A nanobody against a ciliate dynein light chain

The surface our binder covers belongs to a dynein light chain from Oligohymenophorea. It spans one face of a helix, where acidic side chains mingle with hydrophobic ones, along with a neighbouring strand and the stretch near the amino terminus. All the structures are computed, and every verdict on binding is derived from those models rather than measured.

Here is the target: MENKDDRNKISVKGLDMTTDMEADAYEIALKALDRFSIEKDMAQYIKNEFDRLHEKYWHCIVGKQFGSSVTHDSKHYIYFYIGEMSFLLYRFG

And here is the starting nanobody: QVQLQESGGGLVQAGGSLRLSCAVSGITISTFYTYWYRQAPGKQRELVAIILDSGNTYYADSAKGRFTISRDNTKNTVYLQMDNLKPEDTAVYYCNADDGSAAYWGQGTQVTVSS

Predicted structure:
Amino acid sequence: MENKDDRNKISVKGLDMTTDMEADAYEIALKALDRFSIEKDMAQYIKNEFDRLHEKYWHCIVGKQFGSSVTHDSKHYIYFYIGEMSFLLYRFG
Amino acid sequence: QVQLQESGGGLVQAGGSLRLSCAVSGITISTFYTYWYRQAPGKQRELVAIILDSGNTYYADSAKGRFTISRDNTKNTVYLQMDNLKPEDTAVYYCNADDGSAAYWGQGTQVTVSS
């Protein structure tokens, strides 16, 4: 299935995050998609960048299909898609 | 000193078009990811569109198919072309430039779409 318009779509499914941090999440996820082909490597990159830019410790899950339930610190949670790839990024503890 | 200055907002009838500009000084905009966000009264600020340093573009669901983000590197300016405007597009529109270490925001421009 080929749909050029869907590849450029960002869909935010959950958001509890400051706007500056939100913009960082999009930027770093887009860089991860450009630089890596394996979801685990994308997640590691995103988690490491957020640990460096914002207070530790962050957790990141990247994949095309998953369910999740997590506890997160206030203002430290985002769940979004870029095209078919979904990104869960949050901090707890 | 970095400045992002939005312009091009105003009052327009539903179905109409507007072109927003984000004129940038103090940085080279082509090395940044640039965003348009909007915020309607009583609502959270929401993403509208992104243009990468590469020129690749991404759109929120609400904007896709109607809005186009673009960049003119010689004018150091990012645009948002908004077509087929609807009353729910009424908001203050903000541009933002981010390179992972520094983030800059404009002051916003009001867009009002009447039925």

Numbering runs sequentially along each chain, without an antibody scheme. Substitutions are always in the binder, and each mutant is built on the running best and compared with it.

Mutant 1. Consider I50Q with L52Q, which is predicted to worsen binding greatly. In CDR2, Ile50 rests against the target's Ile10 and Tyr26, while Leu52 only grazes its Leu30. The mutant cannot be placed reliably. Polar amides plausibly suit this greasy patch poorly, though we cannot separate the two substitutions.

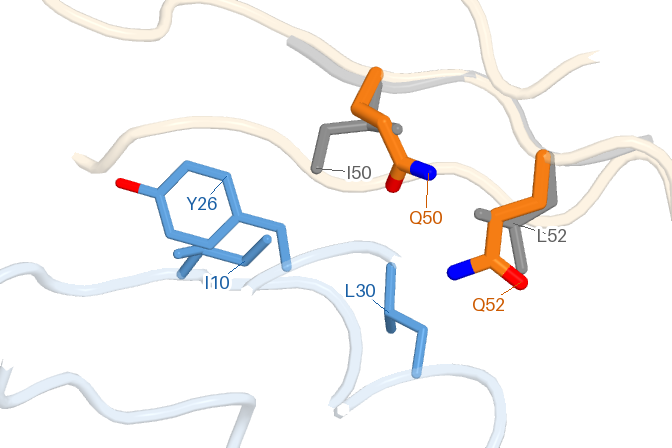
I50Q and L52Q overlaid on the earlier pose near target Ile10, Tyr26 and Leu30, with old side chains gray, new ones orange and target residues blue. These views use one predicted model apiece and draw its polar contacts as dashes; a bond that most other predictions lack is treated as absent in the text.

Mutant 2. All told, the Y35W mutant is expected to bind more weakly. Tyr35, in CDR1, hydrogen-bonds to the backbone of target Ala23 and leans on Tyr26. Tryptophan is bulkier and lacks the hydroxyl, which may explain why its model is uncertain.

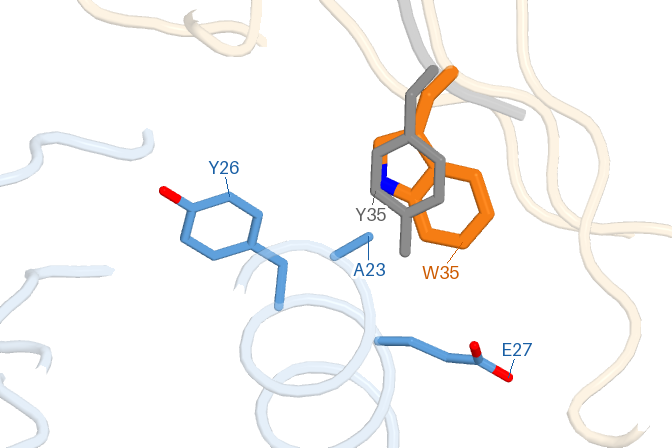
Y35W beside target Ala23, Tyr26 and Glu27.

Mutant 3. Pairing T57N with Y58F seems to hurt predicted binding. In CDR2, Thr57 brushes target Asn8, while Tyr58 nestles among Asn8, Ile10, Leu30 and Ile82. Phenylalanine keeps the ring, yet no dependable arrangement emerges. Either the missing hydroxyl or the new asparagine could be responsible.

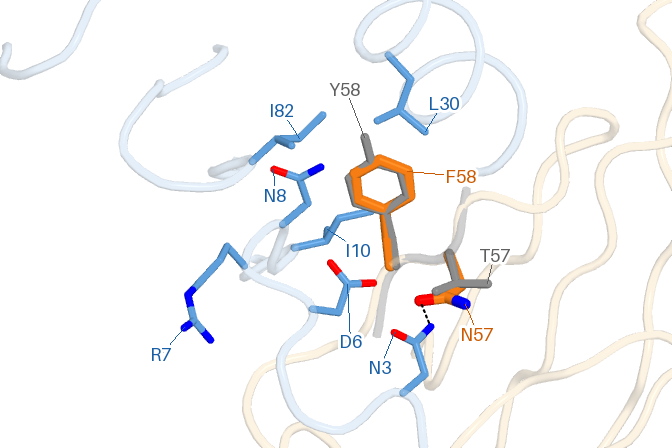
T57N and Y58F with target Asn8, Ile10, Leu30 and Ile82.

Mutant 4. It seems from the models that Y58S binds far less strongly than the running best. Serine offers a hydroxyl but no ring, and the binder's position becomes uncertain. Presumably it is too short to reach across target Ile10, Leu30 and Ile82.

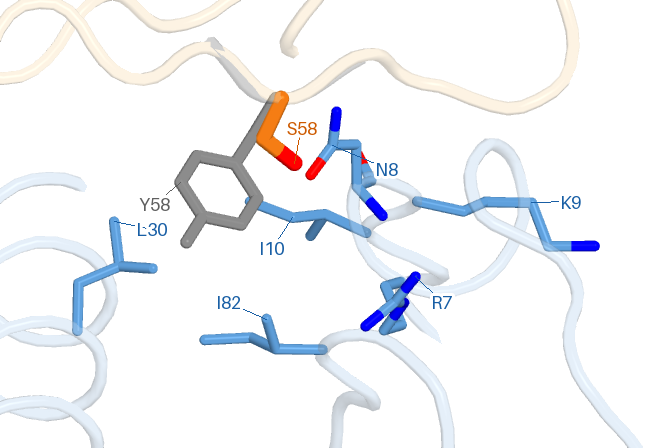
Y58S overlaid on the earlier pose, near target Asn8, Ile10, Leu30 and Ile82.

Mutant 5. With Y35S, predicted affinity drops sharply. We have no trustworthy complex to inspect, but serine probably can neither cover target Tyr26 nor carry its hydroxyl out to the Ala23 backbone, as tyrosine does.

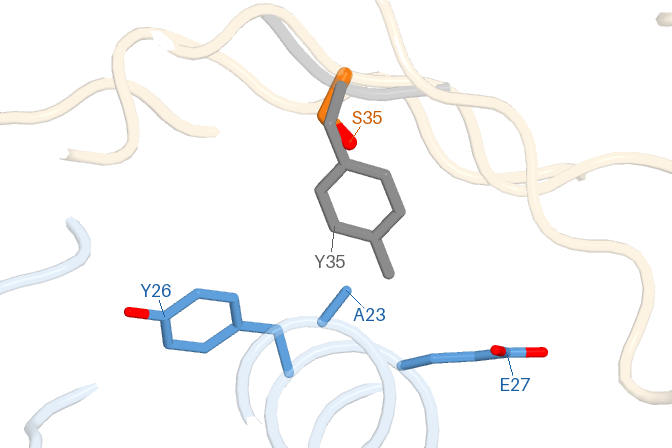
Y35S overlaid on the earlier pose, near target Ala23 and Tyr26.

Mutant 6. Set against the running best, L52R with Y58N computes as far worse. A long cation replaces the leucine skimming target Leu30, and a small amide replaces the ring at position 58. The docking is unresolved. Given Y58S, I suspect the lost ring, although arginine may contribute.

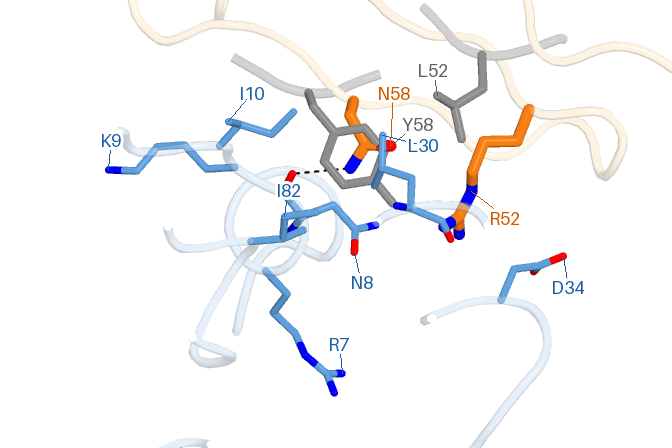
L52R and Y58N among target Asn8, Ile10, Leu30, Asp34 and Ile82.

Mutant 7. Take Y58N with G100L, which is predicted to weaken binding severely. Gly100, in CDR3, hydrogen-bonds through its backbone to target Glu27. The model settles on no convincing placement, and since Tyr58 is gone too, we learn little about leucine itself.

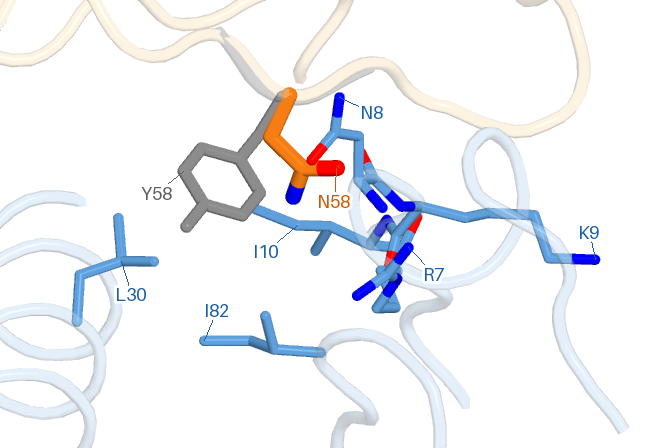
Y58N overlaid on the earlier pose, near target Asn8, Ile10, Leu30 and Ile82.

Mutant 8. On balance, the Y58T mutant is expected to bind much more weakly, and its orientation is in doubt. Threonine has a methyl group that serine lacks, but that is apparently no substitute for a broad aromatic face against target Ile10, Leu30 and Ile82.

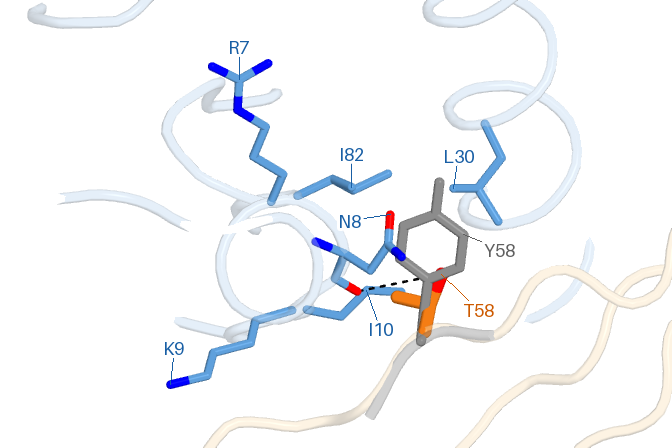
Y58T facing target Asn8, Ile10, Leu30 and Ile82.

Mutant 9. Y59T appears to hurt predicted binding badly. Tyr59, in CDR2, pairs its backbone with those of target Asn8 and Ile10. Threonine could in principle do the same, so these contacts do not explain the unreliable model. Perhaps a large ring supports the local shape.

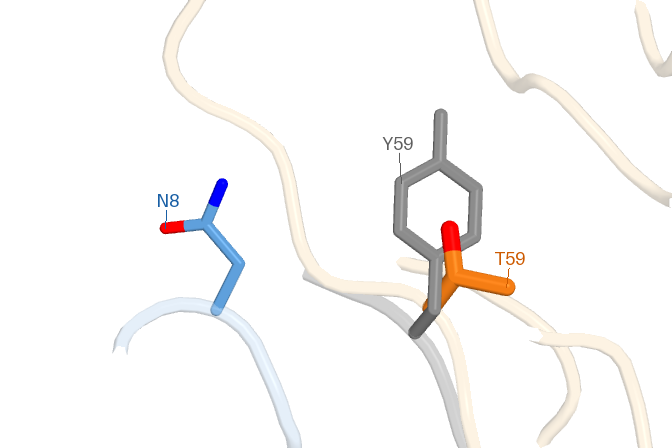
Y59T overlaid on the earlier pose beside target Asn8.

Mutant 10. It seems from the models that D98S with D99N binds more strongly than the running best. In CDR3, Asp98 sits near the target's like-charged Asp24 and Glu27; serine instead hydrogen-bonds to Glu27. Position 99 only skims target Glu27 and Lys31, before and after. Shedding negative charge beside an acidic helix is a likely reason, though the credit belongs to the pair. We carry both forward.

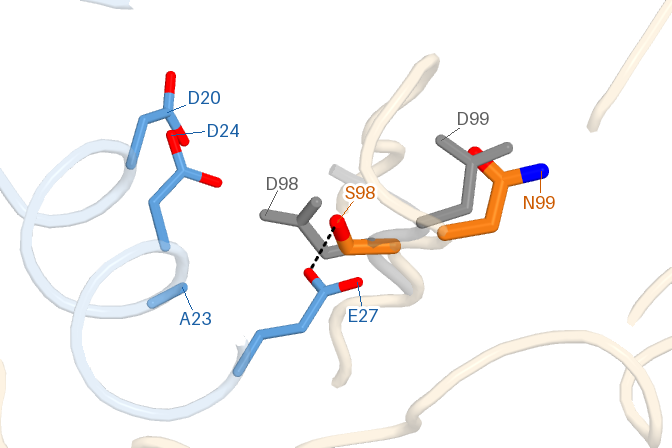
D98S and D99N near target Asp20, Asp24 and Glu27.

Mutant 11. With S101R, predicted affinity stays about where it is. Neither serine nor arginine makes lasting contact from this CDR3 position, so the added positive charge is probably too remote to matter. We keep serine.

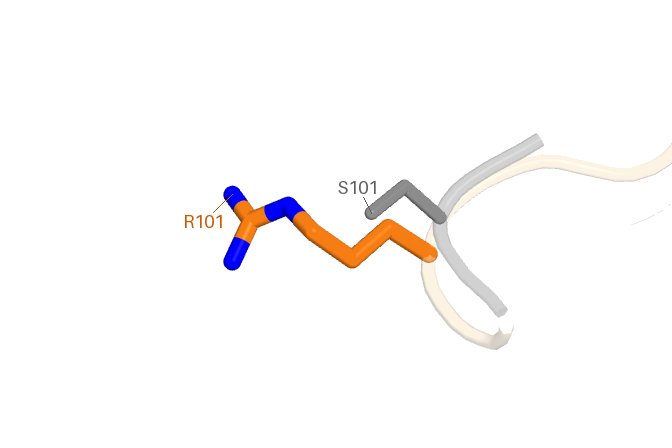
S101R, with no target residue close enough to be drawn.

Mutant 12. Against the running best, G100H computes as roughly equivalent. Histidine touches target Ile28 and hydrogen-bonds to Lys31, but the bonds to Glu27 from the binder's Gly100 backbone and Ser98 disappear. Gains and losses may cancel, and glycine stays.

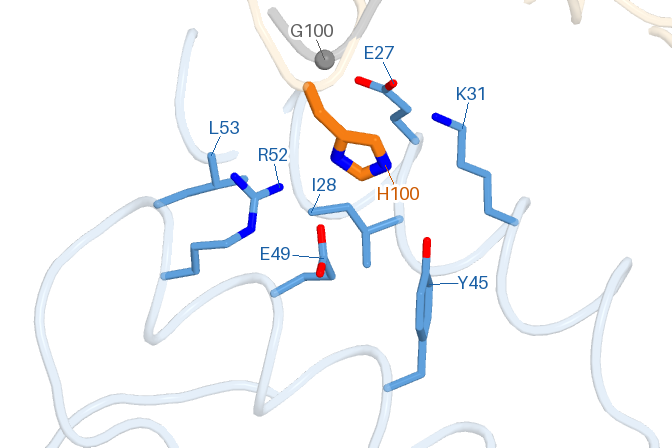
G100H among target Glu27, Ile28, Lys31 and Leu53.

Mutant 13. Consider T57I, which is predicted to worsen binding. In the running best, the Thr57 backbone hydrogen-bonds to target Asn8. Isoleucine merely brushes that residue, and the binder's Lys64 also loses its bond to it. A hydrophobic side chain may unsettle this polar edge.

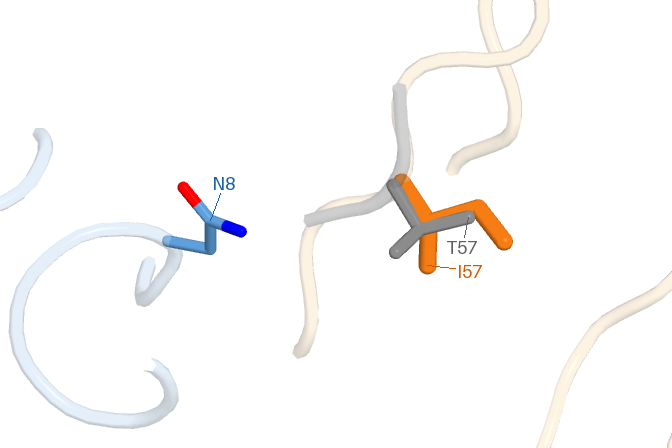
T57I beside target Asn8.

Mutant 14. All told, the G100V mutant is expected to bind more strongly. As with histidine, the bonds from positions 98 and 100 to target Glu27 vanish, but valine settles against both Ile28 and Leu53. Covering that hydrophobic pair seems to outweigh the loss, and this becomes the running best.

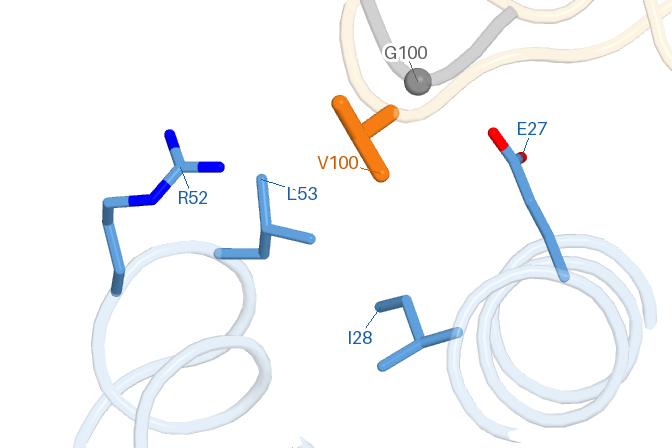
G100V near target Glu27, Ile28 and Leu53.

Mutant 15. Combining Y35W with Y59F seems to hurt predicted binding. Trp35 lies against target Thr19, Glu22 and Ala23, giving up the Ala23 hydrogen bond and the Tyr26 contact. Phe59 preserves the backbone pairing. Elsewhere in the binder, Arg45 gains a bond to target Thr19, and Asp61 stops resting on target Ser11. Since Y35W also fares worse alone, it is the likelier cause.

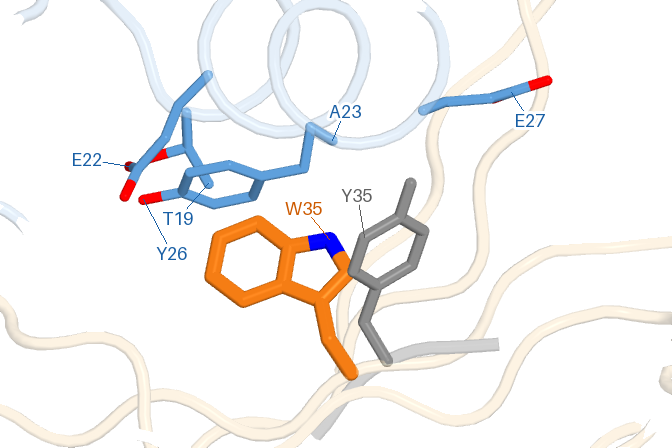
Y35W among target Thr19, Glu22, Ala23 and Tyr26.

Mutant 16. It seems from the models that I50W binds far less strongly than the running best, with no credible docking. Tryptophan is hydrophobic, but probably too large for the space isoleucine fills against target Ile10 and Tyr26.

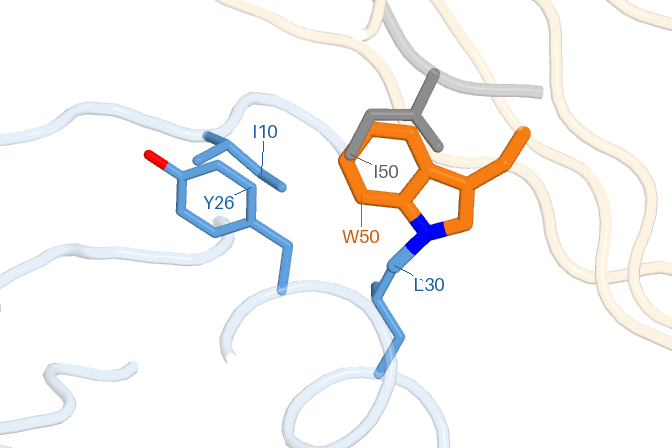
I50W facing target Ile10, Tyr26 and Leu30.

Mutant 17. With Y35P, predicted affinity falls steeply, and the complex is poorly defined. Proline removes the ring that meets target Ala23 and Tyr26, along with the hydrogen-bonding hydroxyl. It may also distort the binder's own strand.

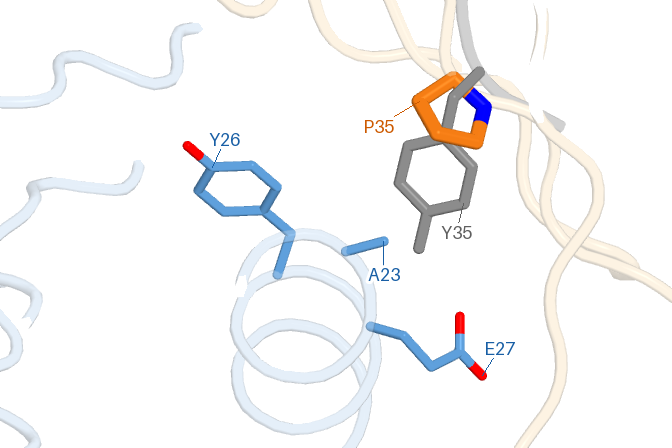
Y35P near target Ala23 and Tyr26.

Mutant 18. Set against the running best, L52T computes as better, and we carry it forward. By now Leu52 rests on target Leu30, whereas threonine hardly reaches it, and the binder's Thr57 loses its backbone bond to target Asn8. The contacts do not explain this gain. They also caution us against blaming that bond alone for the T57I result.

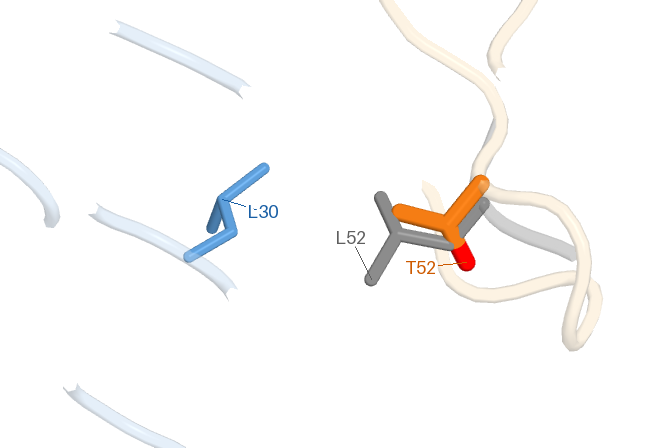
L52T beside target Leu30.

Mutant 19. Take Y59W with V100L, which is predicted to improve binding. Trp59 keeps the backbone pairing and adds contact with target Asp5, Asn8 and Lys9. Leu100 still covers target Ile28 and Leu53, and now reaches Asp24 and Glu27. The binder's Thr57 regains its bond to Asn8, and its Asp61 trades a bond to target Ser11 for backbone pairing with Ile10. Its Lys64 lets go of Asp5 and Asn8. Broader coverage is a plausible reason, though neither substitution is isolated. We keep both.

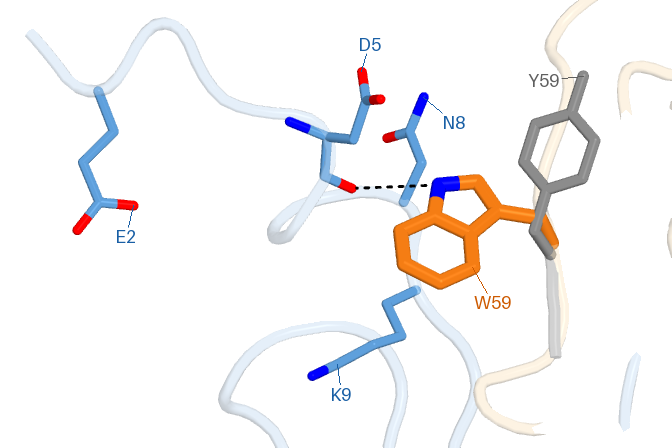
Y59W with target Glu2, Asp5, Asn8 and Lys9.

That mutant is the best overall, carrying L52T, Y59W, D98S, D99N and G100L relative to the start. Its interface is modelled with confidence, and its predicted binding is far better than the starting nanobody's.

Here is its sequence: QVQLQESGGGLVQAGGSLRLSCAVSGITISTFYTYWYRQAPGKQRELVAIITDSGNTYWADSAKGRFTISRDNTKNTVYLQMDNLKPEDTAVYYCNASNLSAAYWGQGTQVTVSS

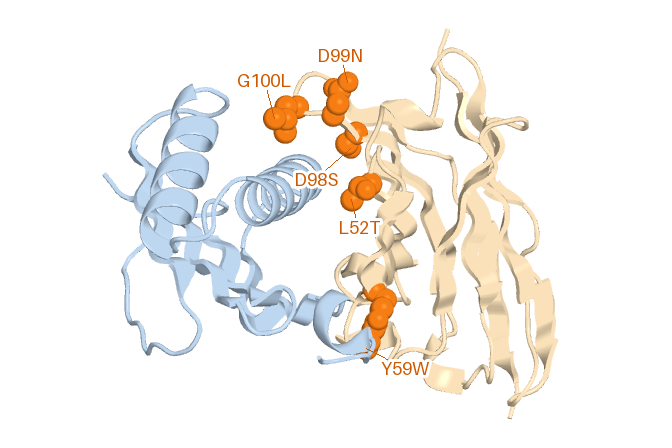
The whole final complex, with the target pale blue, the binder pale orange and side chains that differ from the start as orange spheres.

So what does this target want? The predictions favor a closely fitted hydrophobic centre: binder Tyr35 reaching the target's Ala23 backbone and Tyr26, Ile50 against Ile10 and Tyr26, and Tyr58 spanning Ile10, Leu30 and Ile82. Around it, the binder's Tyr33, Tyr37, Leu47 and Trp105 add contacts and its Asp61 forms a salt bridge with target Lys9, although none of these is varied here.

At the edges, the predictions favor a large aromatic at binder position 59, whose backbone pairs with target Asn8 and Ile10, and valine or leucine at 100 to cover Ile28 and Leu53. They prefer neutral polar residues at 98 and 99, tested together, and threonine at 52 and 57. They argue against replacing Tyr35, shrinking position 58 or 59, crowding position 50, and placing negative charge opposite the target's Asp24 and Glu27.